A methionine in a loop, flanked by an asparagine and a histidine, marks the site considered here on 6-carboxy-5,6,7,8-tetrahydropterin synthase from the PVC group of bacteria. The binder is a 64-residue helical minibinder. All structures and changes in binding described here are computed predictions, not experimental observations.

Target sequence: MRIYKEFKFDSAHWLPNVPPTHKCANMHGHTYTIEIHVEDELHPELGWVLDYNDLRNIVEPLVVMLDHKVLNEIPGLENPTAEHIALWLWRKIQPDLPQLAQVVVKENPSNVCIYCGG

Starting binder: RSAEAVKNQMMDMATPRQQELIRRAYDAAEQGLSPDEFDVDDEDEDDRNFAFFFFLFFRRLLAQ

Here is the predicted structure of the unmutated complex.
Amino acid sequence: MRIYKEFKFDSAHWLPNVPPTHKCANMHGHTYTIEIHVEDELHPELGWVLDYNDLRNIVEPLVVMLDHKVLNEIPGLENPTAEHIALWLWRKIQPDLPQLAQVVVKENPSNVCIYCGG
Amino acid sequence: RSAEAVKNQMMDMATPRQQELIRRAYDAAEQGLSPDEFDVDDEDEDDRNFAFFFFLFFRRLLAQ
Repeated sequence: MRIYKEFKFDSAHWLPNVPPTHKCANMHGHTYTIEIHVEDELHPELGWVLDYNDLRNIVEPLVVMLDHKVLNEIPGLENPTAEHIALWLWRKIQPDLPQLAQVVVKENPSNVCIYCGG
Repeated sequence: RSAEAVKNQMMDMATPRQQELIRRAYDAAEQGLSPDEFDVDDEDEDDRNFAFFFFLFFRRLLAQ
């Protein structure tokens, strides 16, 4: 059984390794939507995959670290593509959440990165 | 980090035009303007969207 929780944050960034004429080479911002997916069998007594409050408590501190920040100033996000944000989130979440199945990072509704581990 | 420190982090990687829009957005947010009071209608669409994003960004950051 798979469940997920959605989180949102607003961040500014630039992409340091694109050509200088690229529109992403200079400061810009996004309202990001992320999904944190967990997959496990149902708890035999409680009947859930895990408590959504426990999922929130693991992830929300990381969202606070990203929200209303310049992402390039965060260690490990010096090149803050959606893919690198997904990897950063995975690496921070996975130690506390072995059931982590997928991280989704949306820069907008159309531009979506999905990372499933590996 | 203060809201002003976050604004200053943006400036080195902003174009001169973006720096102007970021300053306008920050000043309007610091003055406590509502979204209806922040006038950017005489800018092109990209500059308007940029300025309005950072106005709301700083408005929330300054409210913390």

That methionine is target Met27. At the start, binder Met10 lies against it, while binder Met13 and Gln18 hydrogen-bond to its backbone. The binder's third helix lays Phe53, Phe54 and Phe57 across two target strands, and its Arg60 and Leu61 meet target His68. Each variant is made from the best design so far, the working design, and compared with it.

Changing binder phenylalanine 57 to tyrosine brings a large predicted loss in affinity. Phe57 rests against target Asp10, Ser11 and His68, whereas the variant cannot be placed on the target with confidence. Tyrosine adds only a hydroxyl, which suggests that the ring has little room at its tip. Phe57 stays.

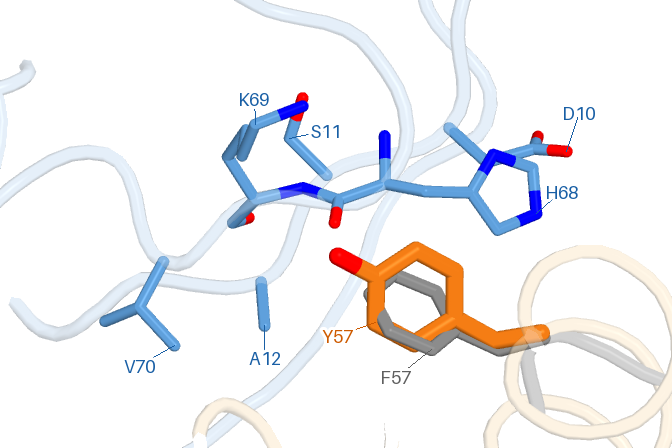
Phenylalanine 57 to tyrosine, overlaid on the earlier pose near target Asp10, Ser11 and His68, with the old side chain gray, the new one orange and target residues blue. Dashes in these pictures mark polar contacts in a single prediction; the description keeps to bonds found in a majority of the models.

Following the change of glutamine 9 to lysine, in the first helix, the binder is expected to hold the target much less tightly. Gln9 touches target Val70 and Glu73. Lysine forms a salt bridge with Glu73 but gives up Val70, and the ion pair may not repay that loss and the cost of shedding water. The change is dropped.

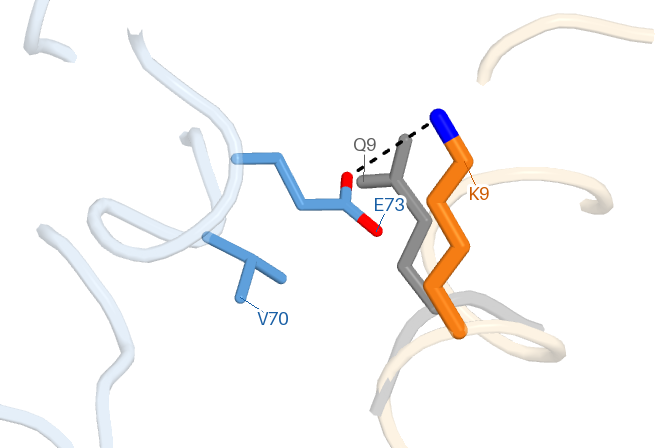
Glutamine 9 to lysine, with target Val70 and Glu73.

Against the working design, the phenylalanine 54 to proline variant is predicted to be by far the weaker binder. Phe54 covers target Ala12 and His28, and without it no reliable complex emerges. Proline removes the ring and lacks the amide hydrogen that a helix uses, so both packing and fold may suffer. Phe54 is retained.

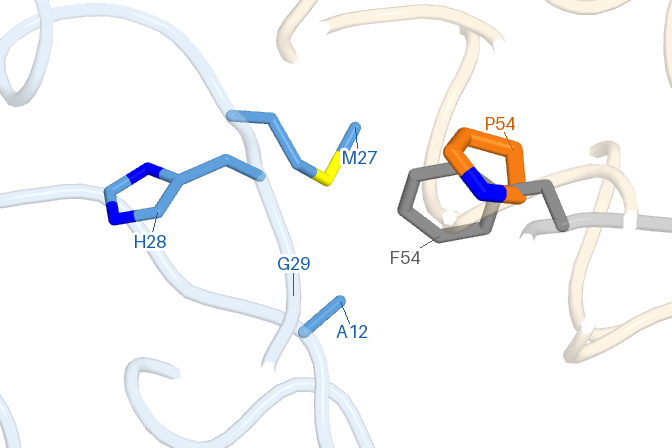
Phenylalanine 54 to proline, with target Ala12, Met27, His28 and Gly29.

Changing glutamine 18 to leucine, in the binder's second helix, strongly destabilizes the modelled complex. The glutamine hydrogen-bonds to the backbone of target Met27, which a hydrocarbon side chain cannot do. Losing this bond may be why the variant has no well-defined position on the target, and Gln18 is kept.

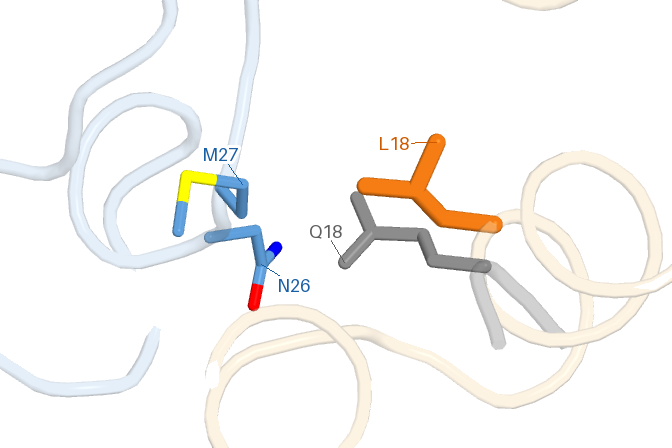
Glutamine 18 to leucine, with target Asn26 and Met27.

When binder phenylalanine 53 is changed to tryptophan, predicted binding goes up. The phenylalanine lies on target Gly29 and His30. Tryptophan keeps both, extends to target Asp10 and Ser11, and hydrogen-bonds to Thr31. The broader indole appears to suit this surface because it spans both strands and offers a ring NH to a polar partner. Trp53 enters the working design.

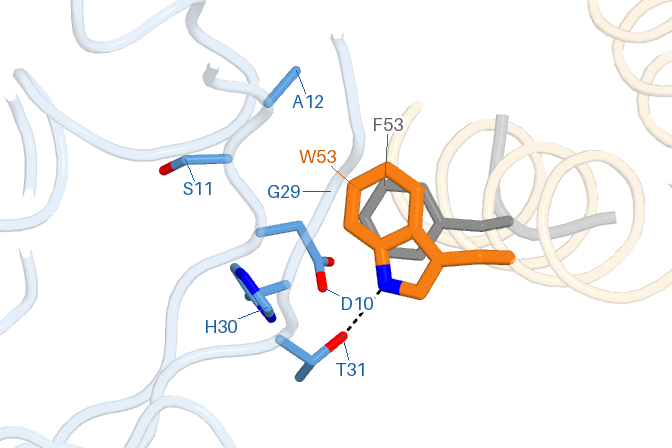
Phenylalanine 53 to tryptophan, with target Asp10, Ser11, Gly29, His30 and Thr31.

With the binder's last residue changed, glutamine 64 to tyrosine, computed affinity is lower. In the working design Gln64 hydrogen-bonds to target Asp67, while tyrosine finds no lasting partner. Binder Asp46 also loses a salt bridge to target Lys23, and binder Arg60 a hydrogen bond to target Thr31. The ring seems to offer nothing in exchange, and is not adopted.

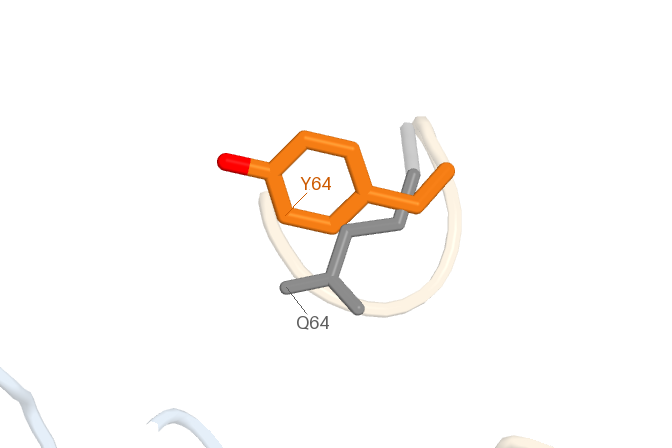
Glutamine 64 to tyrosine, with the earlier binder overlaid on the new pose and no target residue near enough to be drawn.

The prediction for methionine 13 to glycine, in the loop after the binder's first helix, is a large loss in affinity. Met13 here touches target Trp14, Met27, Val70 and Glu73. Glycine only grazes Met27, and binder Met10 loses its own contact with that residue. The long side chain probably fills a largely hydrophobic patch, and glycine may also loosen the loop. Met13 remains.

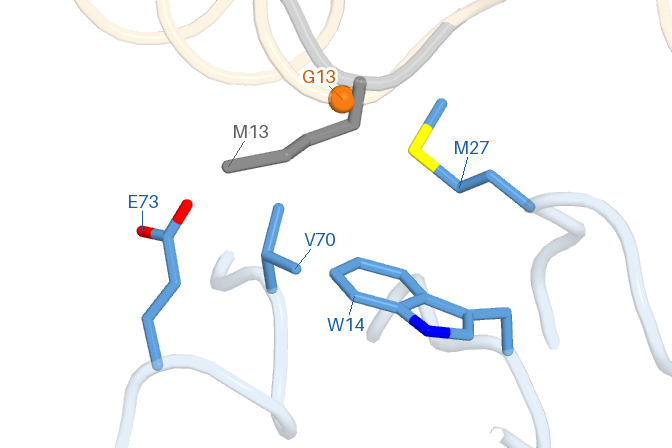
Methionine 13 to glycine, with target Trp14, Met27, Val70 and Glu73.

After threonine 15 is changed to tyrosine in the same loop, the binder is predicted to bind far less tightly. Thr15 merely brushes target Asn26, yet the variant has no dependable binding geometry. So small a contact does not explain the result, although threonine may help shape the turn into the second helix. The variant is set aside.

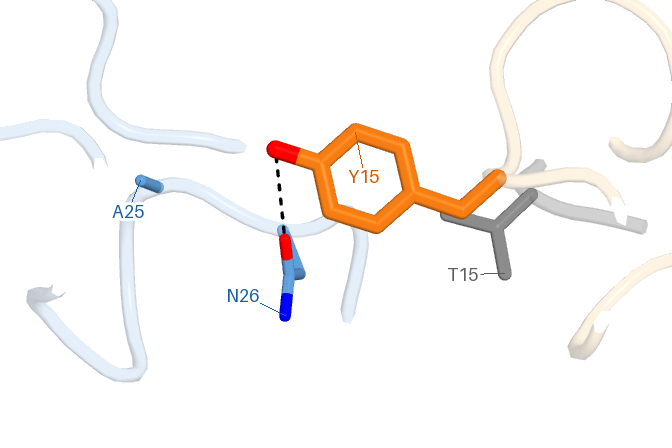
Threonine 15 to tyrosine, with target Ala25 and Asn26.

The leucine 61 to valine variant is modelled as a much weaker binder than the working design. Both side chains touch target His68, but distant contacts shift. Binder Gln9 loses target Val70 and its hydrogen bond to Glu73, and binder Met13 trades packing on target Met27 for backbone hydrogen bonds. Valine is shorter and branches close to the backbone, which may unsettle the third helix. Leu61 stays.

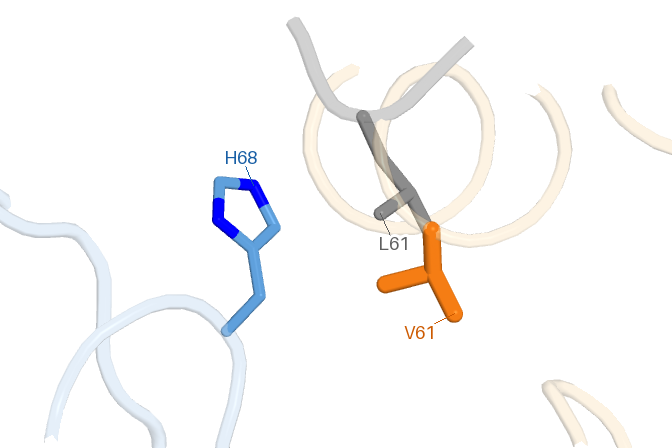
Leucine 61 to valine, with target His68.

Changing binder phenylalanine 54 to methionine greatly destabilizes the predicted complex. In the present working design the ring leans on target Met27, which the replacement scarcely reaches, and contacts with target Glu73 and Lys23 are lost elsewhere. Methionine is comfortable in a helix, so this result and the proline result together suggest a need for the ring itself. It is kept.

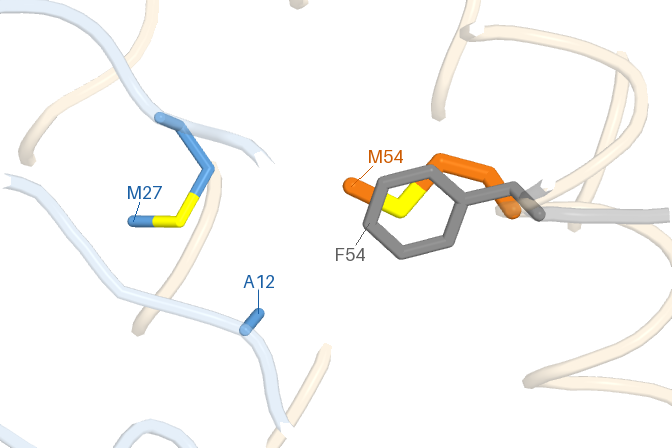
Phenylalanine 54 to methionine, with target Ala12 and Met27.

With phenylalanine 50 changed to valine, one turn earlier in the same helix, computed binding falls sharply. Phe50 also rests on target Met27, whereas valine makes no consistent contact, presumably because it is too short. Other contacts rearrange, including the loss of binder Met10 from target Val70. The working design is unaltered.

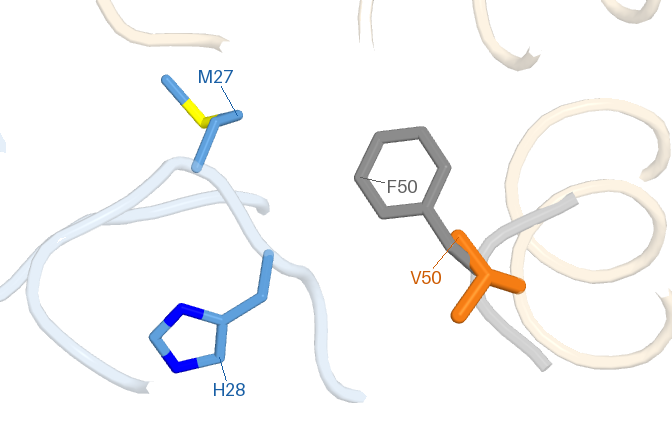
Phenylalanine 50 to valine, with target Met27 and His28.

For phenylalanine 50 to tyrosine, predicted affinity is higher than that of the working design. The tyrosine hydrogen-bonds to the backbone of target Met27 and lies against His28. Binder Met13 meanwhile exchanges its packing on target Met27 and Glu73 for backbone hydrogen bonds with Asn26 and Met27. The hydroxyl that is disfavored at binder position 57 apparently finds a partner here, with the ring supplying the reach. Tyr50 joins Trp53 in the working design.

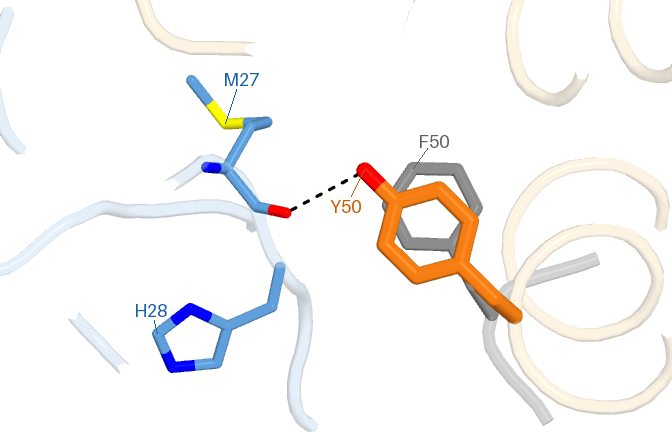
Phenylalanine 50 to tyrosine, with target Met27 and His28.

Returning binder tryptophan 53 to phenylalanine gives a large expected loss in affinity. The smaller ring still touches target Asp10, Gly29 and His30, but the hydrogen bond to Thr31 is gone. Binder Arg60 moves its salt bridge from target Asp10 to Asp67, and binder Phe57 loses a backbone hydrogen bond to target His68. This points to the indole's hydrogen bond as part of its advantage, and Trp53 is retained.

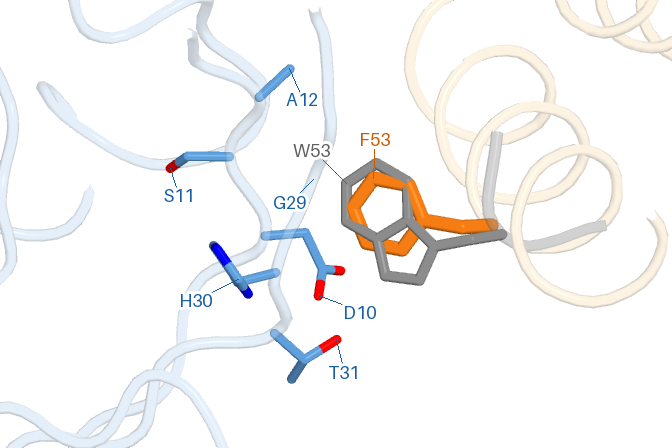
Tryptophan 53 to phenylalanine, with target Asp10, Gly29, His30 and Thr31.

Once alanine 14 is changed to leucine, the binder is expected to bind much less tightly. This loop residue makes only glancing contact with target Asn26 and Met27, and the variant cannot be positioned reliably. A larger side chain may crowd the place where the two loops meet backbone to backbone. Ala14 remains.

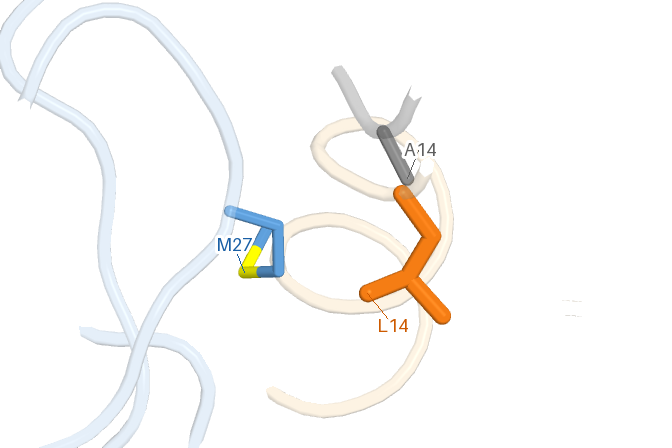
Alanine 14 to leucine, overlaid on the earlier pose beside target Met27.

Compared with the working design, the leucine 61 to glutamine variant is predicted to be about as good a binder. Glutamine preserves the packing against target His68 and adds a hydrogen bond to its backbone. Read alongside valine, this suggests that reach and compatibility with the helix matter more here than hydrophobicity. With no clear gain, Leu61 is kept.

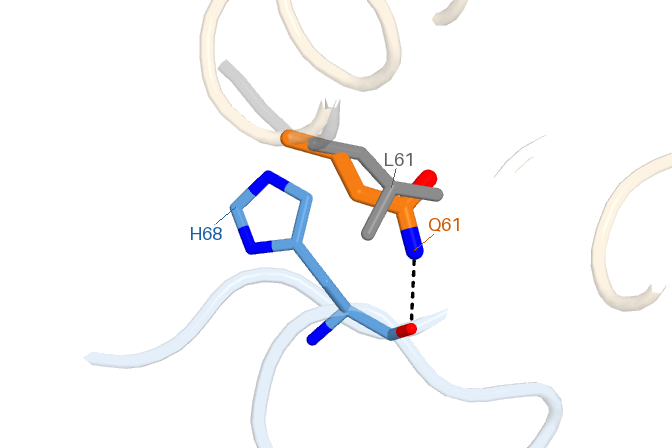
Leucine 61 to glutamine, with target His68.

Changing binder phenylalanine 57 to leucine severely destabilizes the computed complex. Phe57 contacts target Asp10, Ser11 and His68, with a backbone hydrogen bond to the last, while the variant yields no trustworthy arrangement. Since tyrosine also fares poorly, the site seems to select for the size and flat shape of a plain phenyl ring. The change is not carried forward.

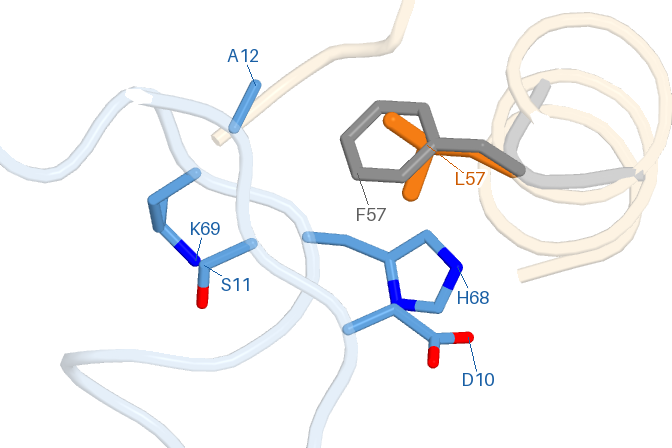
Phenylalanine 57 to leucine, overlaid on the earlier pose near target Asp10, Ser11 and His68.

When glutamine 9 to lysine is tried in the binder that now carries Tyr50 and Trp53, modelled affinity is lower. Both residues touch target Glu73, and lysine again adds a salt bridge. These contacts do not account for the decline, but they show that a complementary charge need not improve a design. Gln9 stays.

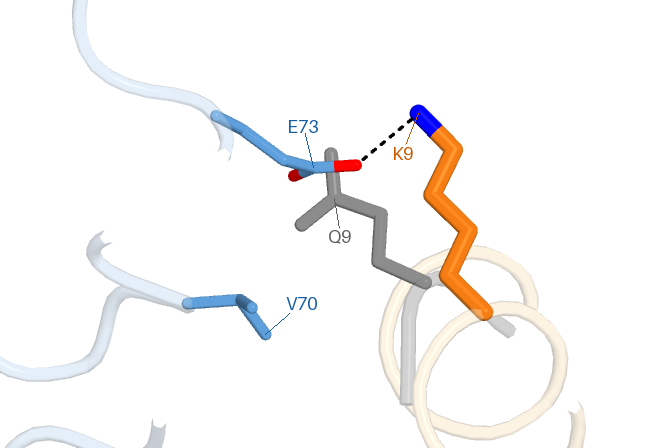
Glutamine 9 to lysine, beside target Val70 and Glu73.

On changing methionine 10 to glutamate, in the binder's first helix, predicted binding drops steeply. Met10 sits against target Met27 and Val70, and the variant has no convincing bound position. A carboxylate would probably have to shed water between these nonpolar side chains with no countercharge to compensate. Met10 is retained.

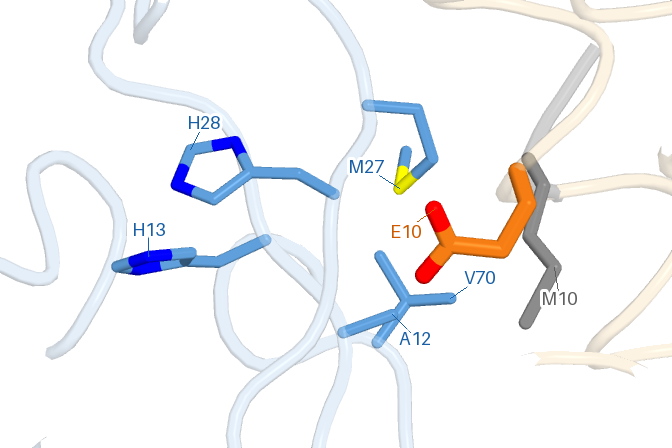
Methionine 10 to glutamate, overlaid on the earlier pose near target Met27, His28 and Val70.

The best design overall carries two changes, phenylalanine 50 to tyrosine and phenylalanine 53 to tryptophan. It is predicted to bind far better than the starting binder, and its interface is modelled with confidence.

Final binder: RSAEAVKNQMMDMATPRQQELIRRAYDAAEQGLSPDEFDVDDEDEDDRNYAFWFFLFFRRLLAQ

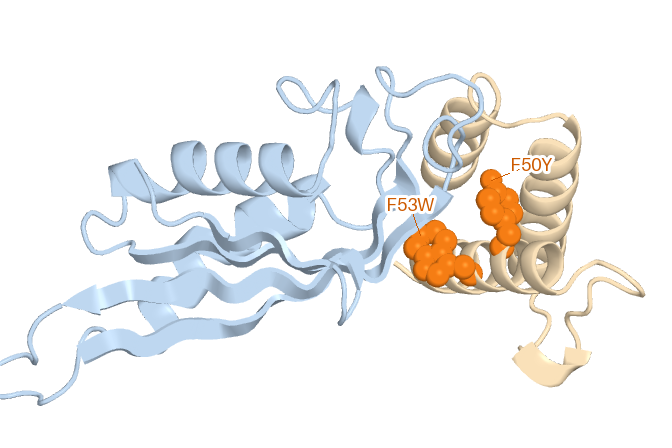
The whole final complex, with the target pale blue, the binder pale orange and the side chains that differ from the start as orange spheres.

Against this target, the predictions favor an aromatic face on the binder's third helix. Tyr50 and Trp53 combine packing with hydrogen bonds, to the target's Met27 backbone and Thr31 respectively, while positions 54 and 57 do best with phenylalanine among the residues tried. Binder position 61 accepts leucine or glutamine against target His68. Around target Met27, the preference is for the binder's two methionines at 10 and 13, compact residues at 14 and 15, and glutamine at 18. Glutamine is also preferred at 9 and 64.

The predictions argue against replacing the interface rings with nonaromatic side chains, adding a hydroxyl at 57, or placing valine at 61 or tyrosine at 64. They likewise disfavor glycine at 13, bulk at 14 or 15, glutamate at 10, and lysine at 9, even though that lysine forms a salt bridge.